The target is a DUF1922 domain-containing protein from a Nitrososphaeria archaeon.

Target sequence: MRKRVYKVVLCKNCGHIQITYAENSYQCFRCGTIMELESSKIIFRTLDLKKAKEKLIDLKSIKQPEFKKLSGR

Starting antibody Fv, with heavy chain (HC) and light chain (LC) each numbered sequentially: VH: EVQLVESGGGLVQPGGSLRLSCAASGFTLSDSWIHWVRQAPGQGLEWVAYIAVGSGRTSYADSVKGRFTISADTSKNTAYLQMNSLRAEDTAVYYCARVEREEEDFTGEQGLTYWGQGTLVTVSS VL: DIQMTQSPSSLSASVGDRVTITCRASQSVSDLFAWYQQKPGKAPKLLIYSVDDLASGVPSRFSGSRSGTDFTLTISSLQPEDFATYYCQQFSSSSQTATFGQGTKVEIK

Here is the predicted structure of the unmutated complex.
């Protein structure tokens, strides 16, 4: 079984951030553009998929505090 | 259960037009990438076009660029291939196919997992 | 555009044989590479994606590999149900298009 290096990457076309284990090209999940993998756009690298997913969640900030929608006015 | 059903094929004269439909069920089209792939009688597979339905991004094979337009209507859960200026060499069975994208933020799969059974387009005088 | 050259164009083999099919890309070092099986009158079926990842429900006798621009599909022990035509496919980042190989017909003796 070959080891996978999981990379958190930024799409140059649409700005989507995702995980890939590709070594040279990947397809952006959101826009469908086929991207060449460039080290300057690799935000994070790991052999541990869980760590890659945790990093992605942190970068996306996908949940807002509950009280903010009532009090942030 | 994922299903794709193509329709709209038929006999058409050179220079004519047809619109193919790819009706999707068992999944929401808005989160999908849909491809059209064709196969002339007795010949191999030829990729035609794709659409990333969520973003609207499209791409076309050189052989159809400028003549074919891929689109989707998420309210009908259907993708389309509008074929104009048809030529005899466009005669083929046309398949629609879907990339399986179960995890929005992880691209482990790049292949065409689900295929329809195809619809025949015959371009002949 | 990327040209995909499959070899051989056809072959005959016996049940139990090891079968190897090769696709050579004219350029590109992309991991976005897949293999498909097609039986007469049926739609193609995905076997391998991302060079060497086995699709769900595909028997483990199928495997994929790569050396440079040469991609290989191997059937370790050919079965009667493996009579089919096999196609490789690659996606190109430069053209944003996909290309299929010409196909390899496998006939069972």
């Amino acid at each position: 079984m070959r080891k996978r290096v999981y990379k958190v990457v930024l799409c140059k076309n649409c700005g989507h951030i995702q995980i890939t284990y590709a070594e040279n090209s990947y397809q952006c999940f959101r826009c469908g553009t086929i991207m060449e993998l460039e080290s300057s756009k690799i935000i994070f690298r790991t052999l541990d998929l869980k760590k890659a997913k945790e990093k992605l969640i942190d970068l996306k900030s996908i949940k807002q505090p509950e009280f903010k929608k009532l009090s942030g006015r | 259960e994922v299903q794709l059903v193509e329709s709209g094929g038929g006999l058409v004269q050179p220079g004519g037009s047809l619109r193919l439909s790819c009706a999707a069920s068992g999944f929401t089209l808005s989160d999908s990438w849909i491809h059209w792939v064709r196969q002339a009688p007795g010949q191999g597979l030829e990729w035609v076009a794709y659409i990333a339905v969520g973003s609207g991004r499209t791409s076309y094979a050189d052989s159809v660029k400028g003549r074919f337009t891929i689109s989707a209507d998420t309210s009908k859960n259907t993708a389309y291939l509008q074929m104009n200026s048809l030529r005899a060499e466009d005669t083929a069975v046309y398949y629609c196919a879907r990339v399986e994208r179960e995890e929005e933020d992880f691209t482990g799969e790049q292949g065409l997992t689900y295929w329809g059974q195809g619809t025949l387009v015959t371009v002949s005088s | 555009d990327i040209q995909m050259t499959q070899s051989p164009s056809s072959l005959s083999a016996s049940v139990g044989d090891r079968v190897t099919i090769t696709c050579r890309a004219s350029q590109s070092v992309s991991d976005l590479f897949a293999w498909y099986q097609q039986k007469p009158g049926k739609a193609p079926k995905l076997l391998i994606y991302s060079v060497d990842d086995l699709a769900s429900g595909v028997p483990s006798r199928f495997s994929g590999s790569r050396s440079g621009t040469d991609f290989t599909l191997t059937i370790s022990s050919l079965q009667p149900e493996d009579f089919a035509t096999y196609y490789c496919q690659q996606f190109s980042s430069s053209s944003q298009t996909a290309t299929f190989g010409q196909g390899t017909k496998v006939e069972i003796k």

Every structure here, and the direction of every change in binding, comes from computation and has not been checked by measurement.

## Step 1: Leucine and glycine

What happens with HC Q110→L and LC S92→G? The pair is expected to reduce affinity. One change puts a hydrophobic side chain in CDR-H3, and the other loosens CDR-L3. Neither version of the antibody can be placed reliably on the target, so contacts offer no explanation. The starting design remains the baseline.

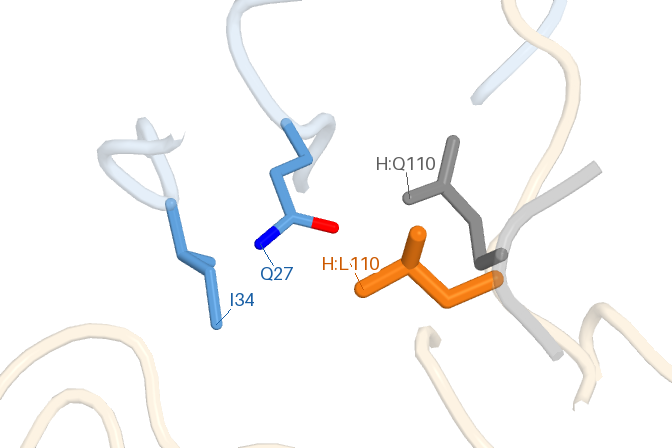
HC Q110→L near target Q27 and I34, with the old side chain gray, the new one orange and target residues blue. Dashes in these pictures mark polar contacts in a single prediction; the description keeps to bonds found in a majority of the models.

## Step 2: Small polar substitutions

How do HC G108→S and LC D52→N fare? Predicted affinity stays about the same. Serine adds a hydroxyl to CDR-H3, while asparagine removes a charge from CDR-L2. The binding position is uncertain before and after, and neither change is kept.

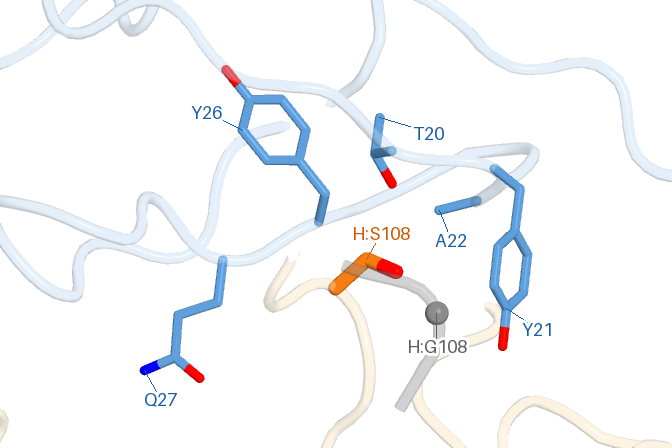
HC G108→S near target Y21, Y26 and Q27, with the old binder overlaid on the new pose.

## Step 3: Moving a glycine

What about HC G108→A with LC S30→G? These are expected to leave affinity roughly unchanged. The model does now find a pose, with HC A108 against target Y21 and LC G30 grazing target N24 and S25. Those contacts bring no clear predicted gain, so the baseline stands.

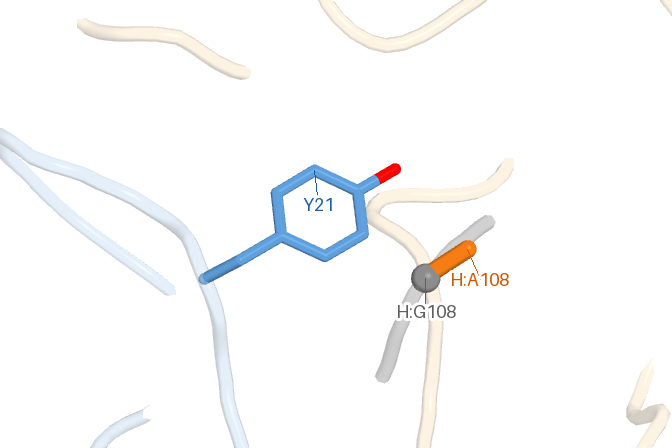
HC G108→A beside target Y21.

## Step 4: Valine and alanine

Does it matter if we make HC T107→V and LC D31→A? Affinity is expected to fall. CDR-H3 loses a hydroxyl and CDR-L1 a carboxylate, both potential hydrogen-bonding groups. With no dependable pose for either design, the cause stays open, and the pair is dropped.

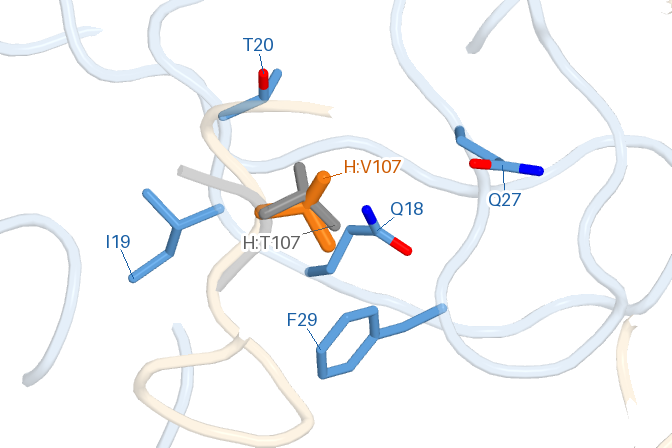
HC T107→V near target I19, Q27 and F29.

## Step 5: Replacing acids

What comes of HC E104→Y, HC D105→M and LC D53→W? Together they are expected to reduce affinity. Acids in CDR-H3 and CDR-L2 give way to bulky, uncharged side chains. Losing negative charge could matter against a target rich in lysine and arginine, but neither design has a trustworthy pose to support that idea. We keep the baseline.

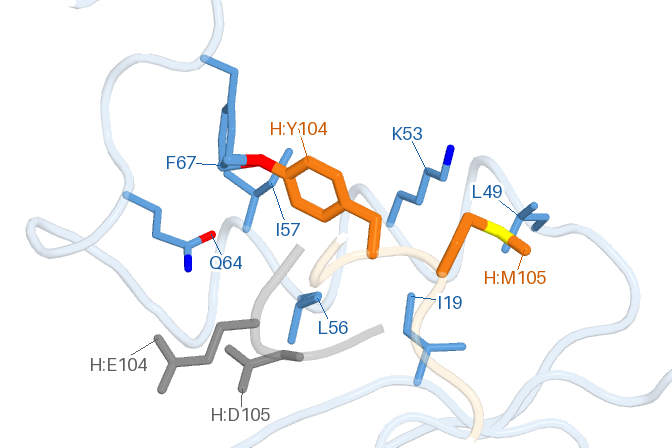
HC E104→Y and D105→M near target I19, K53, L56 and I57, with the old binder overlaid on the new pose.

## Step 6: The third loops

How does the antibody respond to HC R101→F, HC Q110→P and LC Q96→N? The prediction is reduced affinity. CDR-H3 trades a positive charge for a ring and gains a rigid proline, while an amide in CDR-L3 gets shorter. The geometry is still too uncertain to explain the result, and none of these is retained.

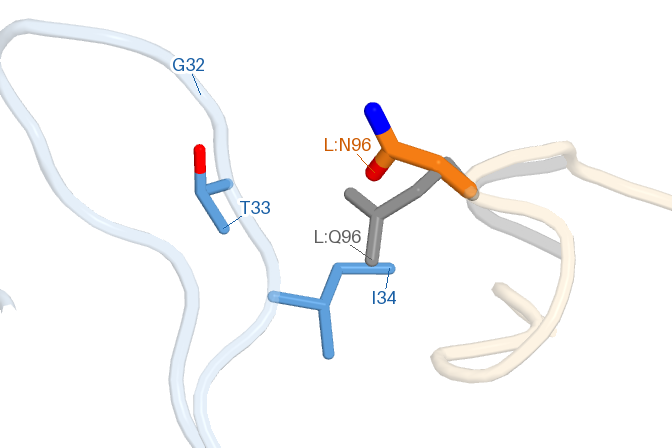
LC Q96→N near target G32, T33 and I34.

## Step 7: Across the light chain

What if LC D31→N, LC S50→T and LC F91→N come together? This set is expected to lower affinity. It removes a charge from CDR-L1, adds a methyl to CDR-L2 and takes a ring out of CDR-L3. Again there are no reliable contacts to compare, and the starting design stays in place.

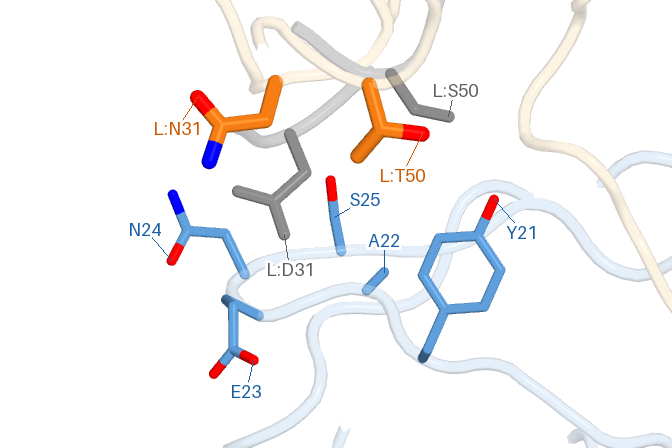
LC D31→N and S50→T near target Y21, A22, E23, N24 and S25.

## Step 8: Trimming large side chains

And if LC F91→N is paired with HC R57→G? The combination is expected to enhance affinity, and it becomes the baseline. A defined pose emerges, with HC G57 in CDR-H2 just reaching target C31 and LC N91 brushing target I34.

Such faint contacts explain little. Removing the arginine may ease crowding or charge repulsion, but it was not tested alone. LC F91→N also appeared in the rejected step 7, so it cannot simply be given the credit.

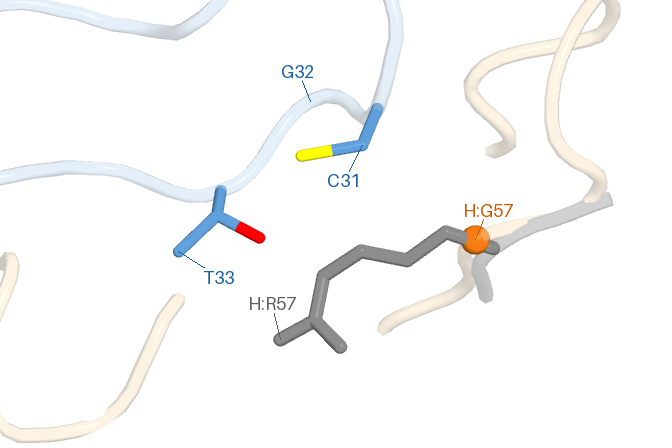
HC R57→G near target C31, G32 and T33.

## Step 9: Along a target strand

Where do HC Y50→L and LC Q96→E lead? They are expected to reduce affinity sharply. In the baseline, HC Y50 in CDR-H2 rests on target G32 and hydrogen-bonds to its backbone. LC Q96 lies against target T33 and I34, bonding to the backbone of the latter.

The variant has no reliable pose. Leucine lacks tyrosine's hydroxyl, and glutamate lacks glutamine's hydrogen-bond donor, so either could undo the grip on this strand. Both are discarded.

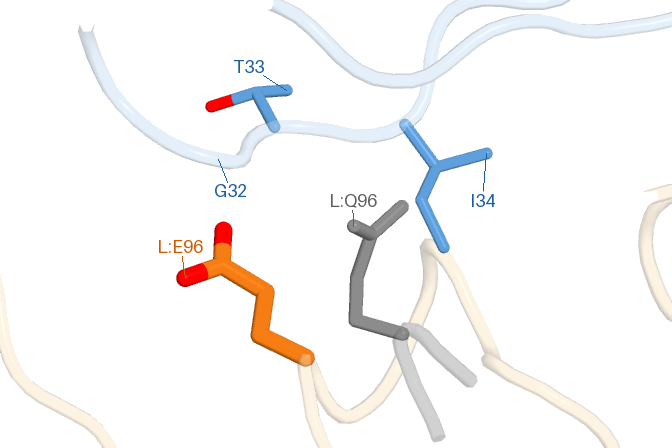
LC Q96→E beside target G32, T33 and I34.

## Step 10: Glutamate and phenylalanine

What do HC T107→E and LC L32→F do? Lower affinity is expected, so the baseline holds. HC T107 makes a backbone-to-backbone hydrogen bond with target I19, and LC L32 in CDR-L1 nestles against target S25 and Y26. After the changes, the pose becomes uncertain. A charge beside a hydrophobic patch may be costly, or the ring may be too large for leucine's space.

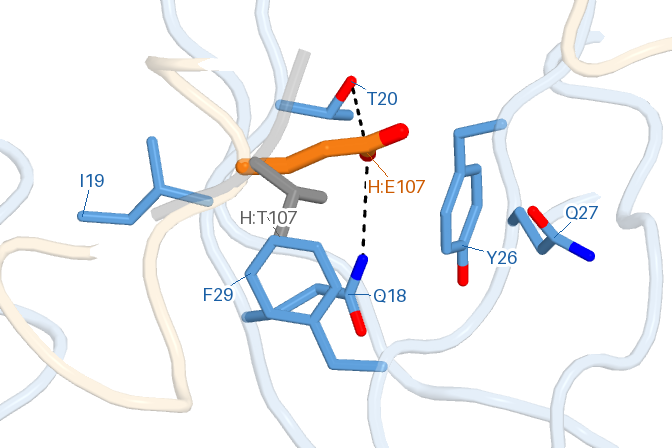
HC T107→E near target Q18, I19, T20 and F29.

## Step 11: Glycine and serine

What is the effect of HC R101→G with LC L32→S? A large reduction in affinity is expected. The baseline has HC R101 leaning on target F29 and LC L32 on target S25 and Y26, while the variant cannot be positioned with confidence. Both replacements give up packing surface, and glycine may also loosen CDR-H3. Their shares of the loss cannot be separated, and neither is kept.

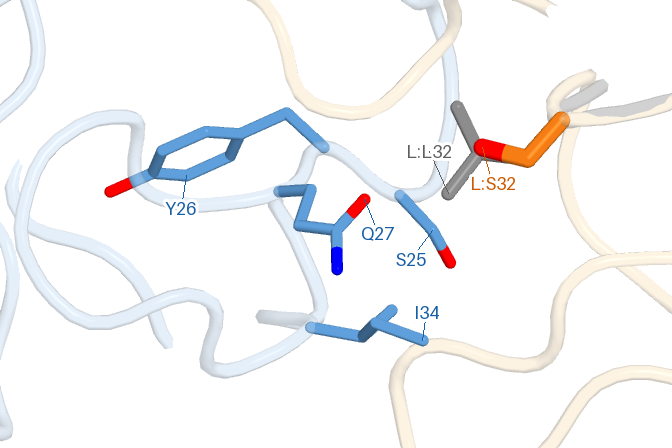
LC L32→S near target S25, Y26 and I34, with the variant overlaid on the earlier design's pose.

## Step 12: Replacing serines

How about HC S32→Y and LC S50→M? This pair is expected to enhance affinity and is carried forward. HC S32 in CDR-H1 had no consistent partner, whereas tyrosine lightly contacts target F29. LC M50 keeps the serine's backbone hydrogen bond to target R2 and adds packing against target Y21 and A22, a surface that plausibly suits a flexible, nonpolar side chain.

Elsewhere, HC Y50 gains a hydrogen bond to target Q27, LC D31 gains one to the target N24 backbone, and HC S55 meets target R30. The bond between HC T107 and target I19 disappears. The benefit may therefore be spread across the interface.

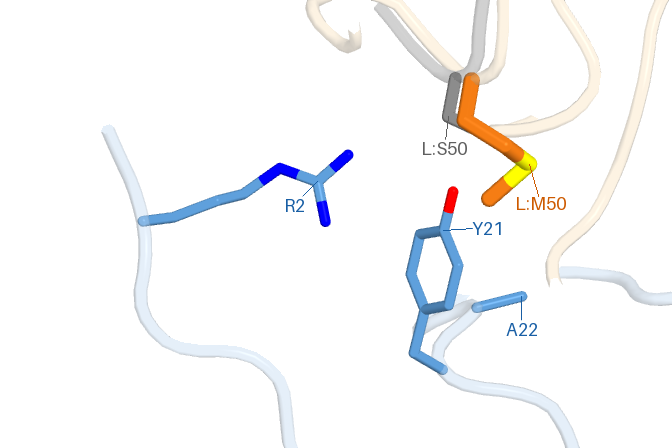
LC S50→M beside target R2, Y21 and A22.

## Step 13: Aromatics out and in

What follows from HC W33→I and HC E104→F? Enhanced affinity is expected, making this the new baseline. HC W33 covered target Q27, C28, F29 and G32 and hydrogen-bonded to the F29 backbone. Isoleucine retains only the packing with Q27 and F29. HC E104 skimmed target F29, while HC F104 lies against target K53, whose long aliphatic stem can accommodate a ring.

LC S30 now meets target S25, but hydrogen bonds vanish from HC Y50 to target Q27 and from LC D31 to the target E23 and N24 backbone. The contacts do not readily explain the gain, though a smaller HC 33 may let the loops settle differently.

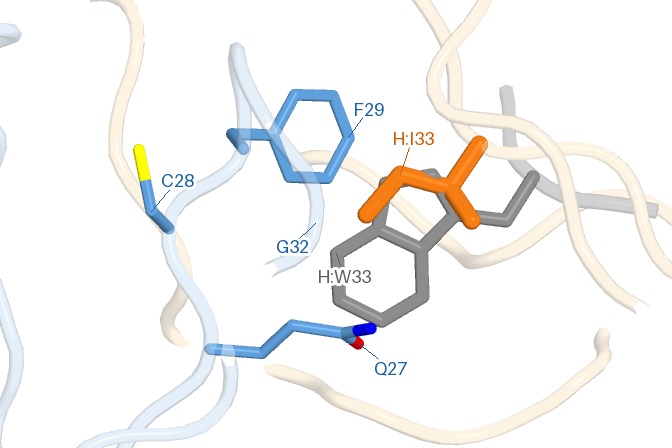
HC W33→I beside target Q27, C28, F29 and G32.

## Step 14: Adding side-chain bulk

What results from HC G54→E, HC G108→L and LC N91→F? The trio is expected to enhance affinity, and all are kept. HC G54 had no stable contact, but glutamate reaches target R30 and forms a salt bridge. HC 108 goes from grazing target Y21 to pressing a leucine against target I19. The restored LC F91 turns a light touch on target I34 into nonpolar packing.

LC L32 also reaches target I34, while LC D31 meets target A22 and regains its bond to the E23 backbone. HC F104 leaves target K53, and LC S30 leaves target S25. Each change looks chemically well matched, though none is isolated.

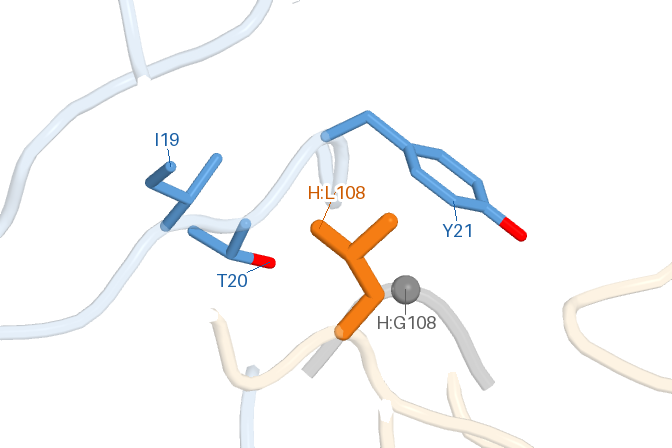
HC G108→L beside target I19, T20 and Y21.

## Step 15: Glutamines in CDR-H2

How do HC A52→Q and HC E54→Q compare with the baseline? They are expected to reduce affinity and are set aside. HC A52 touched only target C31, whereas glutamine spreads over target F29 through G32 and hydrogen-bonds to the F29 backbone. However, HC Q54 loses the salt bridge and all steady contact with target R30, and LC L32 slips off target I34. The lost charge pair may outweigh the extra contact, or HC Q52 may crowd the site.

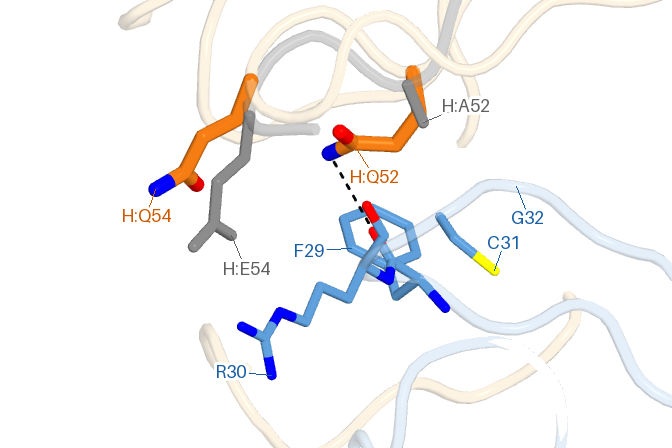
HC A52→Q and E54→Q beside target F29, R30, C31 and G32.

## Step 16: CDR-H1 and the framework

What happens with HC G26→M, HC I33→N and LC Y49→S? Affinity is expected to drop steeply, and the baseline is retained. HC 26 merely shifts a glancing contact from target S71 to G72. HC N33 only brushes target Q27 and F29, where isoleucine sat firmly. In the framework, LC S49 loses tyrosine's light contact with target R4 and Y21. A polar amide beside target F29 is a plausible culprit, although the other changes may contribute.

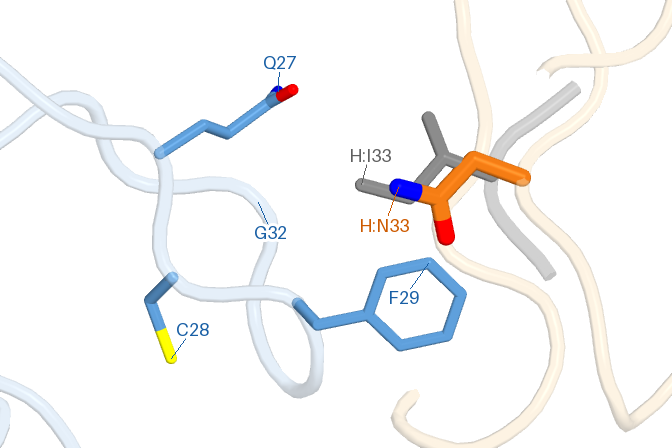
HC I33→N beside target Q27, C28, F29 and G32.

## What this target wants

The best design overall comes from step 14. It carries HC S32→Y, W33→I, G54→E, R57→G, E104→F and G108→L, plus LC S50→M. Its predicted affinity is far better than the start's, with moderate confidence in the modelled interface.

Final sequences: VH: EVQLVESGGGLVQPGGSLRLSCAASGFTLSDYIIHWVRQAPGQGLEWVAYIAVESGGTSYADSVKGRFTISADTSKNTAYLQMNSLRAEDTAVYYCARVEREEFDFTLEQGLTYWGQGTLVTVSS VL: DIQMTQSPSSLSASVGDRVTITCRASQSVSDLFAWYQQKPGKAPKLLIYMVDDLASGVPSRFSGSRSGTDFTLTISSLQPEDFATYYCQQFSSSSQTATFGQGTKVEIK

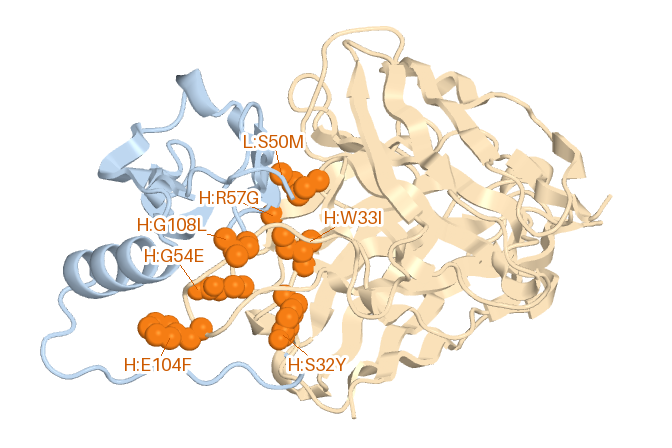
The final complex, with the target pale blue, the binder pale orange and side chains that differ from the start as orange spheres.

The predictions favor nonpolar cover for the target's exposed hydrophobic residues. Target F29 is surrounded by HC Y32, I33, V99, R101 and T107. Target I19 takes HC L108 and F106, with the latter also reaching target K53, L56 and I57. LC L32 and F91 cover target I34, and LC M50 lies on target Y21 and A22.

They also favor acids opposite the target's basic residues: HC E54 with R30, HC E103 with K53, LC D52 with R2 and LC D53 with R4. Hydrogen-bonding side chains suit its exposed backbone, with HC Y50 at G32, HC S55 at R30, LC Q96 at I34 and LC D31 at E23 and N24.

Because changes came in groups, the warnings are inferences. The predictions argue most strongly against stripping the hydrogen-bond donors from HC 50 and LC 96, shrinking HC 101 and LC 32, or placing a small polar residue at HC 33. They also discourage neutralizing HC E54 while enlarging HC A52, even though that adds contact.